The starting design is a 116-residue nanobody that sits against strands and loops of a galectin from Cyprinoidei, using all three complementarity-determining regions (CDRs) and part of its framework. Every structure and binding outcome described here is computed rather than measured.

The galectin sequence is: IHLFPLQPHYTMPYKSIIYGGVQPGKVIIIQGVISPQAKRICFKLRYITGIALEYSLRFDENVVVCNTYDDGTWGKEEQCGCMPFKRGQPLQVTIFCTHQNFEFFSSGEKVNTYSHRYSNLENIDVLDIHGDVQLSFVQP

The starting nanobody sequence is: EVQLVESGGGLVQPGRSLTLSCAASGFTSSFDAVGWYRQAPGKQRELVAAINSGRTFYADSVKGRFTISRDNAKNSIYLQMNSLRPEDTALYYCAALDLEIATAYWGQGTQVTVSS

Predicted starting complex, target first:
Amino acid sequence: IHLFPLQPHYTMPYKSIIYGGVQPGKVIIIQGVISPQAKRICFKLRYITGIALEYSLRFDENVVVCNTYDDGTWGKEEQCGCMPFKRGQPLQVTIFCTHQNFEFFSSGEKVNTYSHRYSNLENIDVLDIHGDVQLSFVQP
Amino acid sequence: EVQLVESGGGLVQPGRSLTLSCAASGFTSSFDAVGWYRQAPGKQRELVAAINSGRTFYADSVKGRFTISRDNAKNSIYLQMNSLRPEDTALYYCAALDLEIATAYWGQGTQVTVSS
């Protein structure tokens, strides 16, 4: 039996408010452990009617894919870099917002980028995490 | 099947009011977000107002004049449009969005024309 009980606020899928929204300089930190049989893990930054960023780790395809869902329509998928994450291993993702793009860091190294498609950054106020990961720490 | 049907459009004089209604049917679950979009001739469709879990959004061009509301008992979404201007002339669409699965449903639209 675990000496400390599981934190209920990390039940999957996990949603958290980004108080004040996103702006250049914003840092979001996510830590956990990737399932040994993981297929997909997905990090979404949402606004009221869409998904400004979907950062998708596709272990079944060994690719990282980014997209935006705006006005009921997906944009063109981008492969935002190689897959730096491995099944059964720790996950540490930092999402950093600049004036021009989101930057993604794994254990201190920049591994992916995604240029902004939804420009009203302050309206991006929900972090939404889905998939095959056991979360241990989320700083929205 | 999911259907969204708008009503309440028409020809009105500047400074007058209209209420648009959107009746939703065929749903198997609640949507995350509902809203009103509009498209004027030769322009891109723009979001006018939205509700998501008690949060509201209004485009700057309509703040203070338009009010969105939702009646869950009637599965209906409303747009109260006050102090109408000729620039509000457009085809108005109701939309329902499920952001968990990225699925959107659209009505066919209702025309609002503001002129003397």

Residues are numbered sequentially along each chain, not by an antibody scheme. The binder's Ala33, Leu47, Ala50, Asn52 and Phe57 gather around the target loop bearing Ile48 and Thr49, while CDR3 runs from target Lys15 and Arg46 across to Tyr69 and Trp74. Binder Asp32 and Arg55 form salt bridges with target Arg46 and Asp125, respectively, and framework Tyr37 hydrogen-bonds to target Asp71. Each trial modifies the best design so far, initially this one.

The first trial is E100Y+A102W, and the predicted call is far worse. Binder Glu100 forms salt bridges with target Lys15 and Arg46, and Ala102 nestles against target Tyr69 and Trp74. The variant cannot be placed reliably. Lost charge and added bulk are both plausible causes, which the pair does not separate.

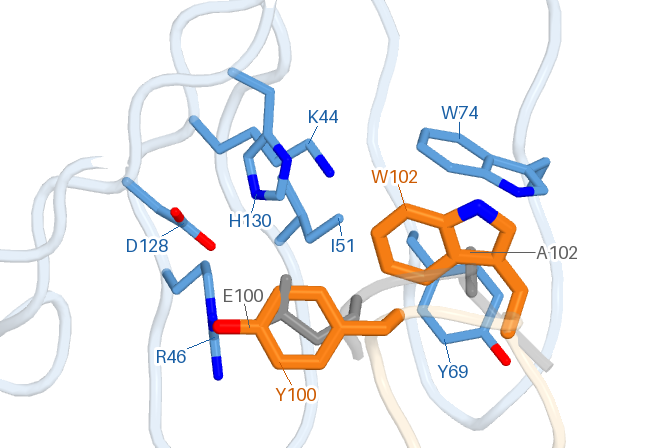
E100Y+A102W is shown near target Arg46, Tyr69 and Trp74, with old side chains in gray, new ones in orange and target residues in blue. Only one of the repeated predictions is pictured each time, with dashes for its possible hydrogen bonds; the discussion ignores those that don't recur across predictions.

L97Y, set against the best design so far, is predicted to be weaker. Leu97 of CDR3 only grazes target Thr49, Tyr69 and Gly72. Tyrosine rests more fully on Thr49, but binder Thr103 loses its backbone hydrogen bond to Tyr69, suggesting that accommodating this side chain disturbs the loop further along.

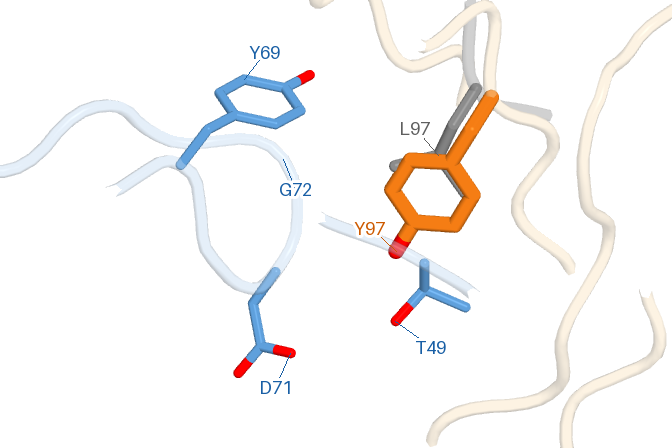
L97Y is shown with target Thr49, Tyr69, Asp71 and Gly72.

T56L+A104V makes predicted binding much weaker. Thr56 of CDR2 scarcely reaches target Ile48, whereas Ala104 of CDR3 lies against target Gly72 and hydrogen-bonds through its backbone to target Tyr69. No dependable binding mode emerges for the variant. The closer involvement of position 104 makes valine a suspect, but neither substitution is isolated.

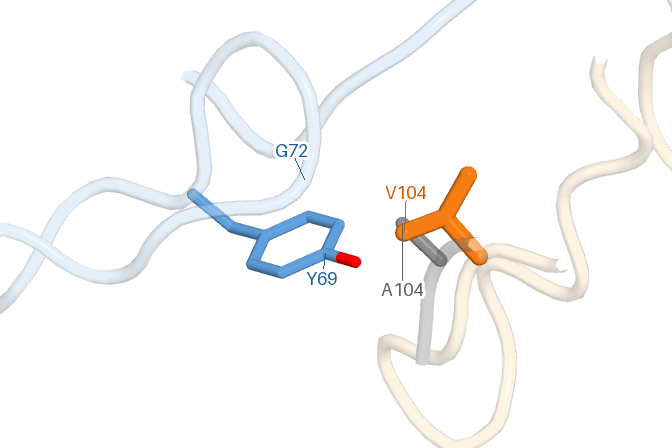
A104V is shown beside target Tyr69 and Gly72.

The A33Y+R55N variant is built next, and it is modelled as by far the weaker binder. Ala33 of CDR1 touches target Thr49, and Arg55 of CDR2 pairs with target Asp125. Tyrosine may crowd the target loop, and asparagine cannot form a salt bridge, but the variant's position is too uncertain to confirm either explanation.

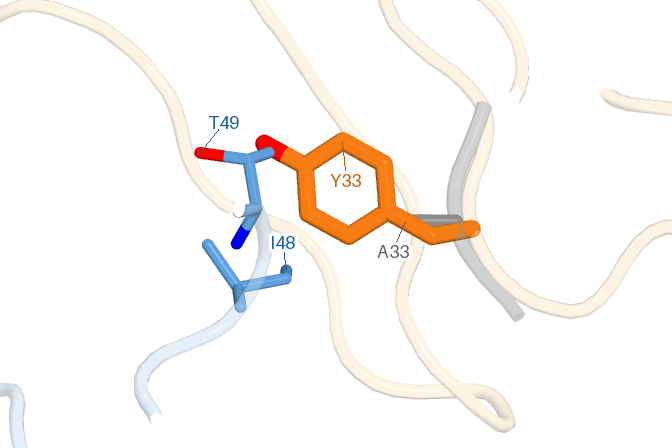
A33Y is shown near target Ile48 and Thr49, with the variant laid onto the earlier design's pose.

For R55Y+E100D, the predicted call is no real difference, so the starting design stays. Binder Tyr55 trades the salt bridge to target Asp125 for a hydrogen bond and leans on target Ile48. Binder Asp100 keeps the salt bridges to target Lys15 and Arg46 but loses the hydrogen bond to His130. Elsewhere, binder Leu99 gains a backbone hydrogen bond to target Lys44, while binder Asn52 loses its bond to the Ile48 backbone. Gains and losses may cancel.

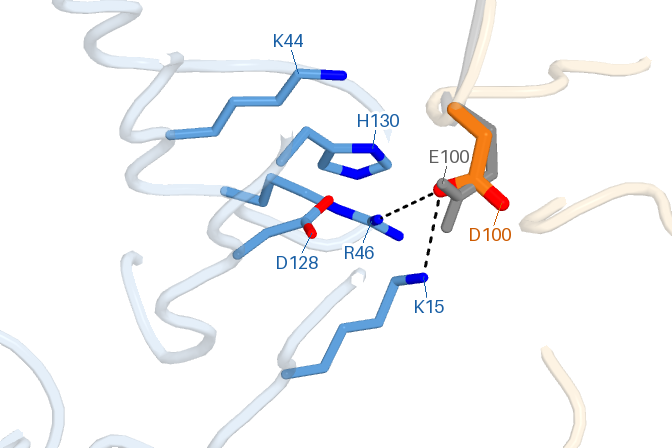
E100D is shown among target Lys15, Lys44, Arg46, Asp128 and His130.

A102G, compared with the best design so far, is computed to be about equivalent and is not kept. Binder Ala102 lies against target Tyr69 and Trp74, with a backbone hydrogen bond to Tyr69. Glycine replaces these contacts with a backbone hydrogen bond to Trp74, so the methyl group appears dispensable.

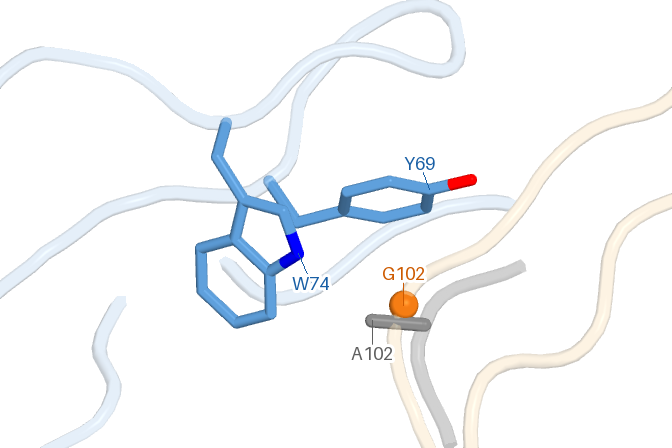
A102G is shown beside target Tyr69 and Trp74.

F57Y leaves predicted binding essentially unchanged and is also set aside. Either ring at this CDR2 position rests on target Ile48. The hydroxyl adds no evident interaction, which suggests that the shared nonpolar surface is what counts.

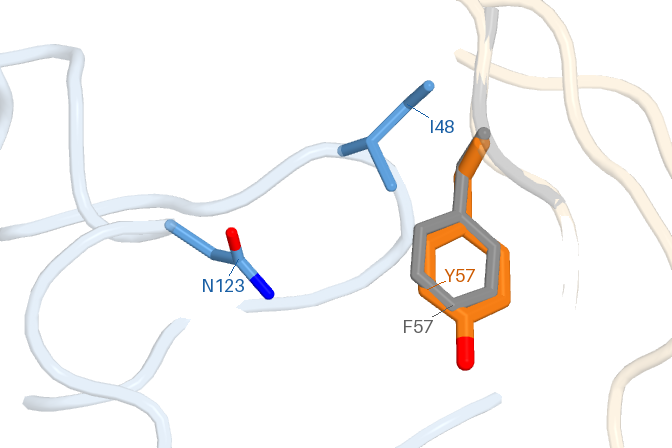
F57Y is shown with target Ile48 and Asn123.

The L97Y+A104W variant, again built from the starting design, is expected to be much the weaker binder. It finds no convincing position on the target. L97Y alone is less damaging, so tryptophan probably adds to the harm, perhaps by overfilling the space where binder Ala104 meets target Tyr69 and Gly72.

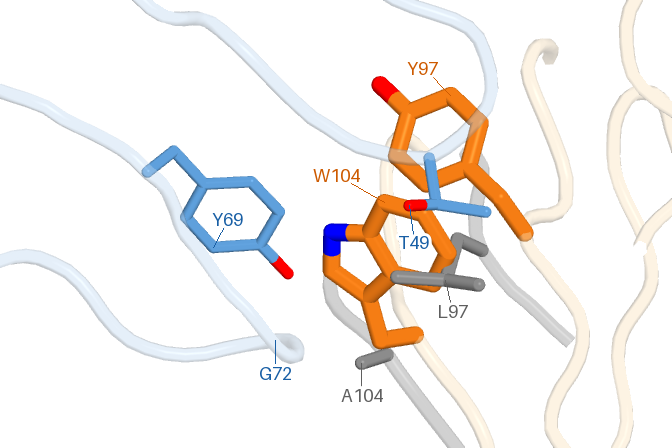
L97Y+A104W is shown near target Thr49, Tyr69 and Gly72, with the variant superposed on the earlier design's pose.

For R55I+L97S, the computed call is far worse. Isoleucine removes the charge that binder Arg55 offers target Asp125, and serine removes nonpolar bulk at the fringe of the interface, where Leu97 might help support CDR3. Without a trustworthy model of the complex, the loss cannot be assigned to either.

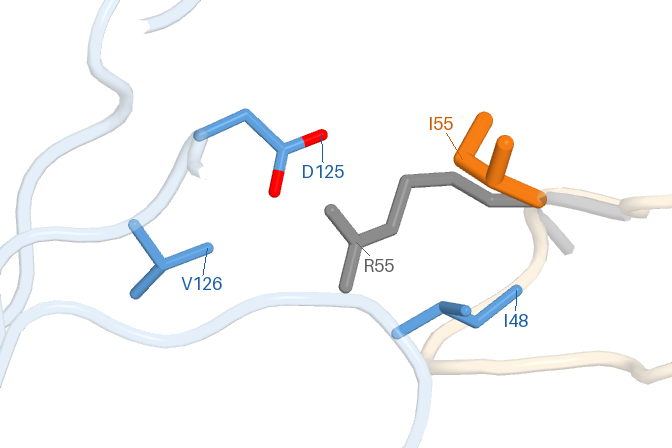
R55I is shown near target Ile48, Asp125 and Val126, with the variant laid onto the earlier design's pose.

N52L, against the best design so far, is predicted to be far weaker. Asn52 of CDR2 both touches target Ile48 and hydrogen-bonds to its backbone. Leucine is similar in size but lacks the amide, and the variant has no well-defined placement. A polar group may be preferred this close to the target's main chain.

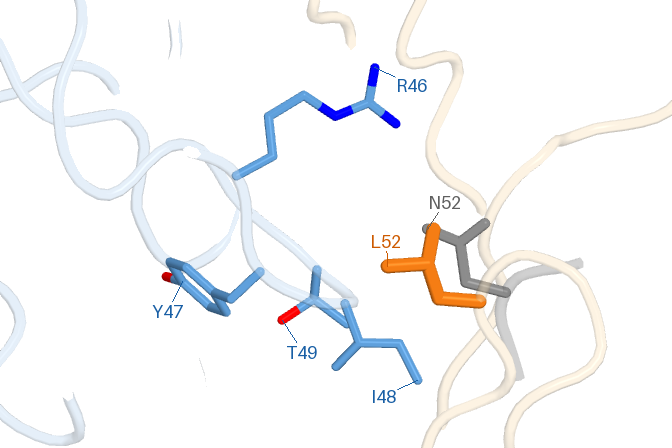
N52L is shown beside target Arg46, Tyr47, Ile48 and Thr49, with the variant superposed on the earlier design's pose.

N52M makes modelled binding far weaker as well. Methionine is more flexible than leucine, yet it cannot reproduce the amide's bond to target Ile48, and the complex is again unresolved. Since R55Y+E100D loses that bond without an overall penalty, asparagine's compact, polar character may matter more than the bond itself.

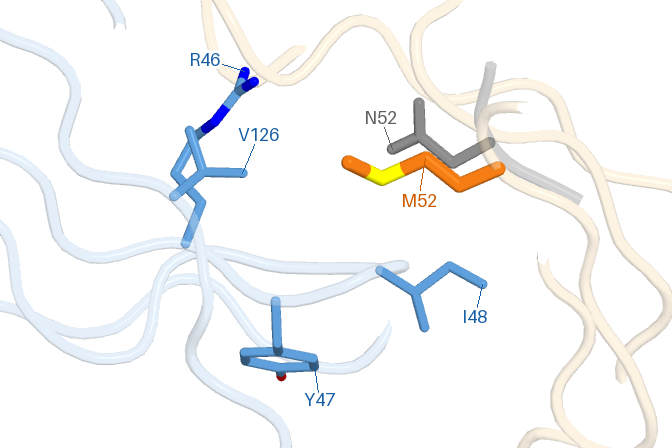
N52M is shown with target Arg46, Tyr47, Ile48 and Val126.

The L99Y variant is built from the same design and is predicted to be a much weaker binder. Leu99 of CDR3 fits among target Arg46, Thr49, Gly50 and Tyr69. No reliable arrangement is found with tyrosine, whose longer, rigid side chain probably does not suit a niche that accepts a branched aliphatic one.

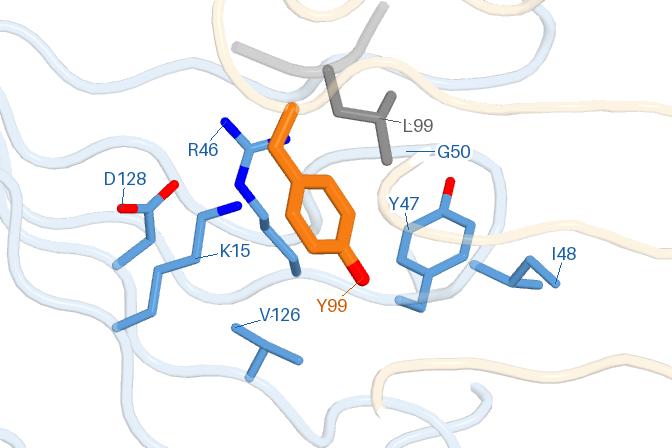
L99Y is shown near target Lys15, Arg46, Ile48, Gly50 and Asp128.

For E100D alone, the predicted call is better, and this variant becomes the best design so far. Binder Asp100 retains the salt bridges to target Lys15 and Arg46 and the backbone hydrogen bond to Lys44, and remains near the like charge of target Asp128. It now rests against target His130 instead of hydrogen-bonding to it. Binder Leu99 gains a backbone hydrogen bond to Lys44, while binder Ala33 leaves target Thr49. The shorter acid may let CDR3 settle closer, and the earlier neutral pair suggests that R55Y offsets this benefit.

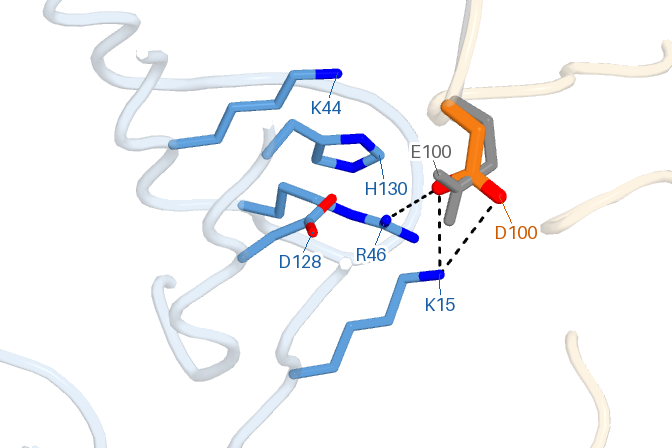
E100D is shown with target Lys15, Lys44, Arg46, Asp128 and His130.

T103K+A104T, against the Asp100 design, is computed to be stronger, and both substitutions are carried forward. Binder position 103 only brushes target Tyr69, before and after. Thr104 keeps alanine's backbone hydrogen bond to Tyr69, adds a side-chain bond to it and lies against target Gly72. Framework Arg45 also gains a salt bridge with target Asp71. The contacts point to the new hydroxyl, which the similarly shaped valine lacks, although no trial isolates it.

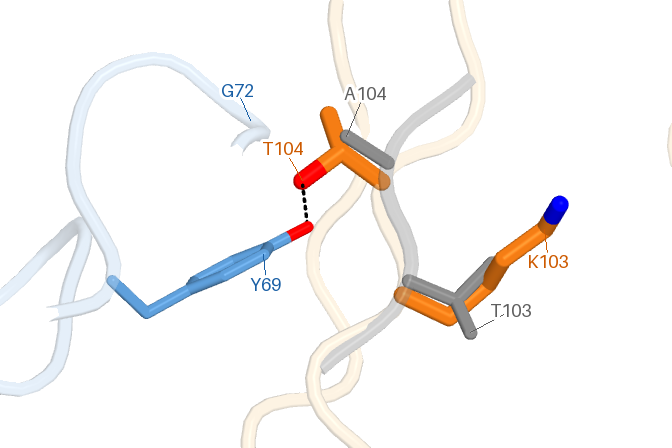
T103K+A104T is shown beside target Tyr69 and Gly72.

D100W makes predicted binding weaker, so the binder keeps Asp100. Tryptophan preserves the backbone hydrogen bond to target Lys44 and spreads over target Pro13, Asp128 and His130, but gives up the salt bridges to Lys15 and Arg46. Broader packing and relief from a neighbouring like charge apparently do not repay that loss.

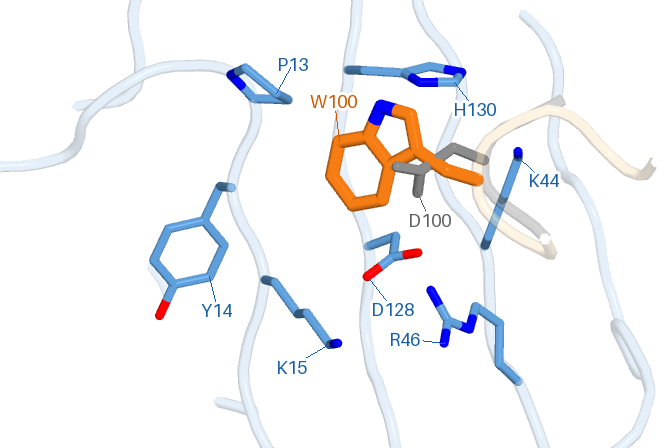
D100W is shown among target Pro13, Lys15, Lys44, Arg46, Asp128 and His130.

The R55H+L99D variant is built from the best design so far and is modelled as the far weaker binder, with no credible docking arrangement. Aspartate puts a charge where binder Leu99 offers nonpolar surface to target Arg46, Thr49, Gly50 and Tyr69. Histidine, mostly neutral, is a poor stand-in for arginine opposite target Asp125. Either change, or both, could be responsible.

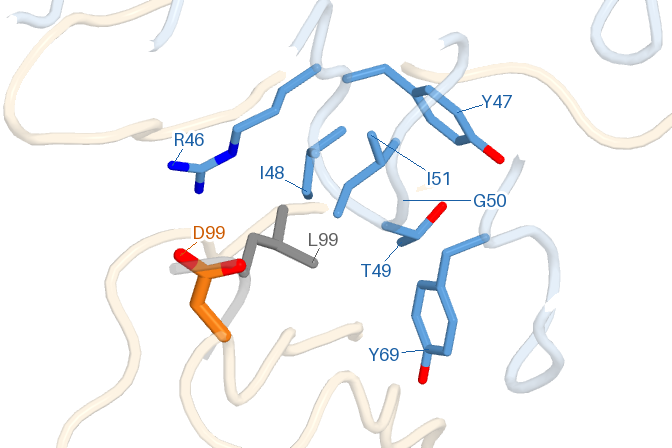
L99D is shown near target Arg46, Thr49, Gly50 and Tyr69.

For G54R+L97F, the predicted call is better, and both substitutions are kept. Gly54 of CDR2 has no consistent contact, whereas arginine lies along target Ile17 and forms a salt bridge with Asp125. Binder Phe97 rests on target Thr49, as Leu97 does by this stage. At target Asp71, the hydrogen bond from binder Tyr37 returns and the salt bridge from binder Arg45 disappears. Arg54 has the more obvious new interactions, but the pair leaves open whether phenylalanine helps or carries a cost, as tyrosine does.

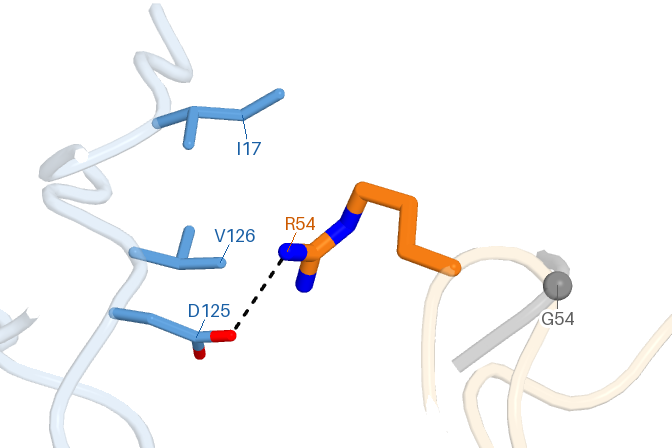
G54R is shown with target Ile17, Asp125 and Val126.

The best design overall carries G54R+L97F+E100D+T103K+A104T. It is predicted to bind far better than the starting design, and its interface is modelled with confidence.

Its sequence is: EVQLVESGGGLVQPGRSLTLSCAASGFTSSFDAVGWYRQAPGKQRELVAAINSRRTFYADSVKGRFTISRDNAKNSIYLQMNSLRPEDTALYYCAAFDLDIAKTYWGQGTQVTVSS

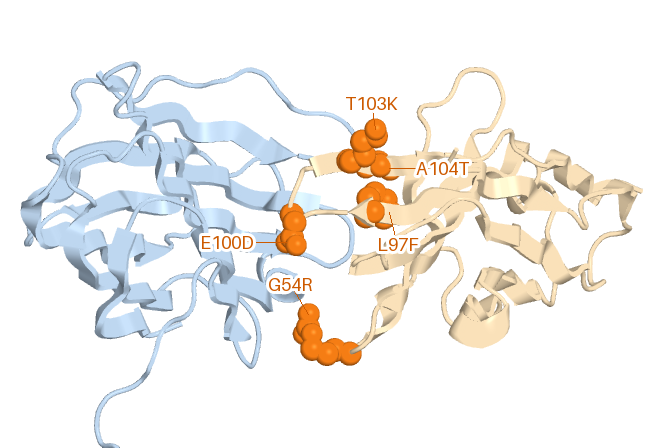
The whole final complex is shown with the target in pale blue, the binder in pale orange and the side chains that differ from the start as orange spheres.

Taken together, the predictions favor a binder that surrounds the galectin's Ile48 and Thr49 and matches the charges nearby. In CDR3, they favor leucine at position 99 and a short acid at position 100, facing target Lys15 and Arg46, with Asp32 of CDR1 also meeting Arg46. Along target Tyr69, Gly72 and Trp74, they favor small residues that permit backbone hydrogen bonds: alanine or glycine at 102 and, probably, threonine at 104. In CDR2, they favor asparagine at 52, accept phenylalanine or tyrosine at 57 against target Ile48, and point to arginines at 54 and 55 opposite target Asp125, although the evidence for these arginines, as for Phe97 and Lys103, comes only from paired substitutions.

The changes to avoid, on the same predictions, are leucine or methionine at binder position 52, tyrosine at 97 or 99, and trading the acid at 100 for an aromatic ring. Large rings at 33, 102 or 104 and an acid at 99 also warrant caution, since each appears only in a pair predicted to bind far more weakly.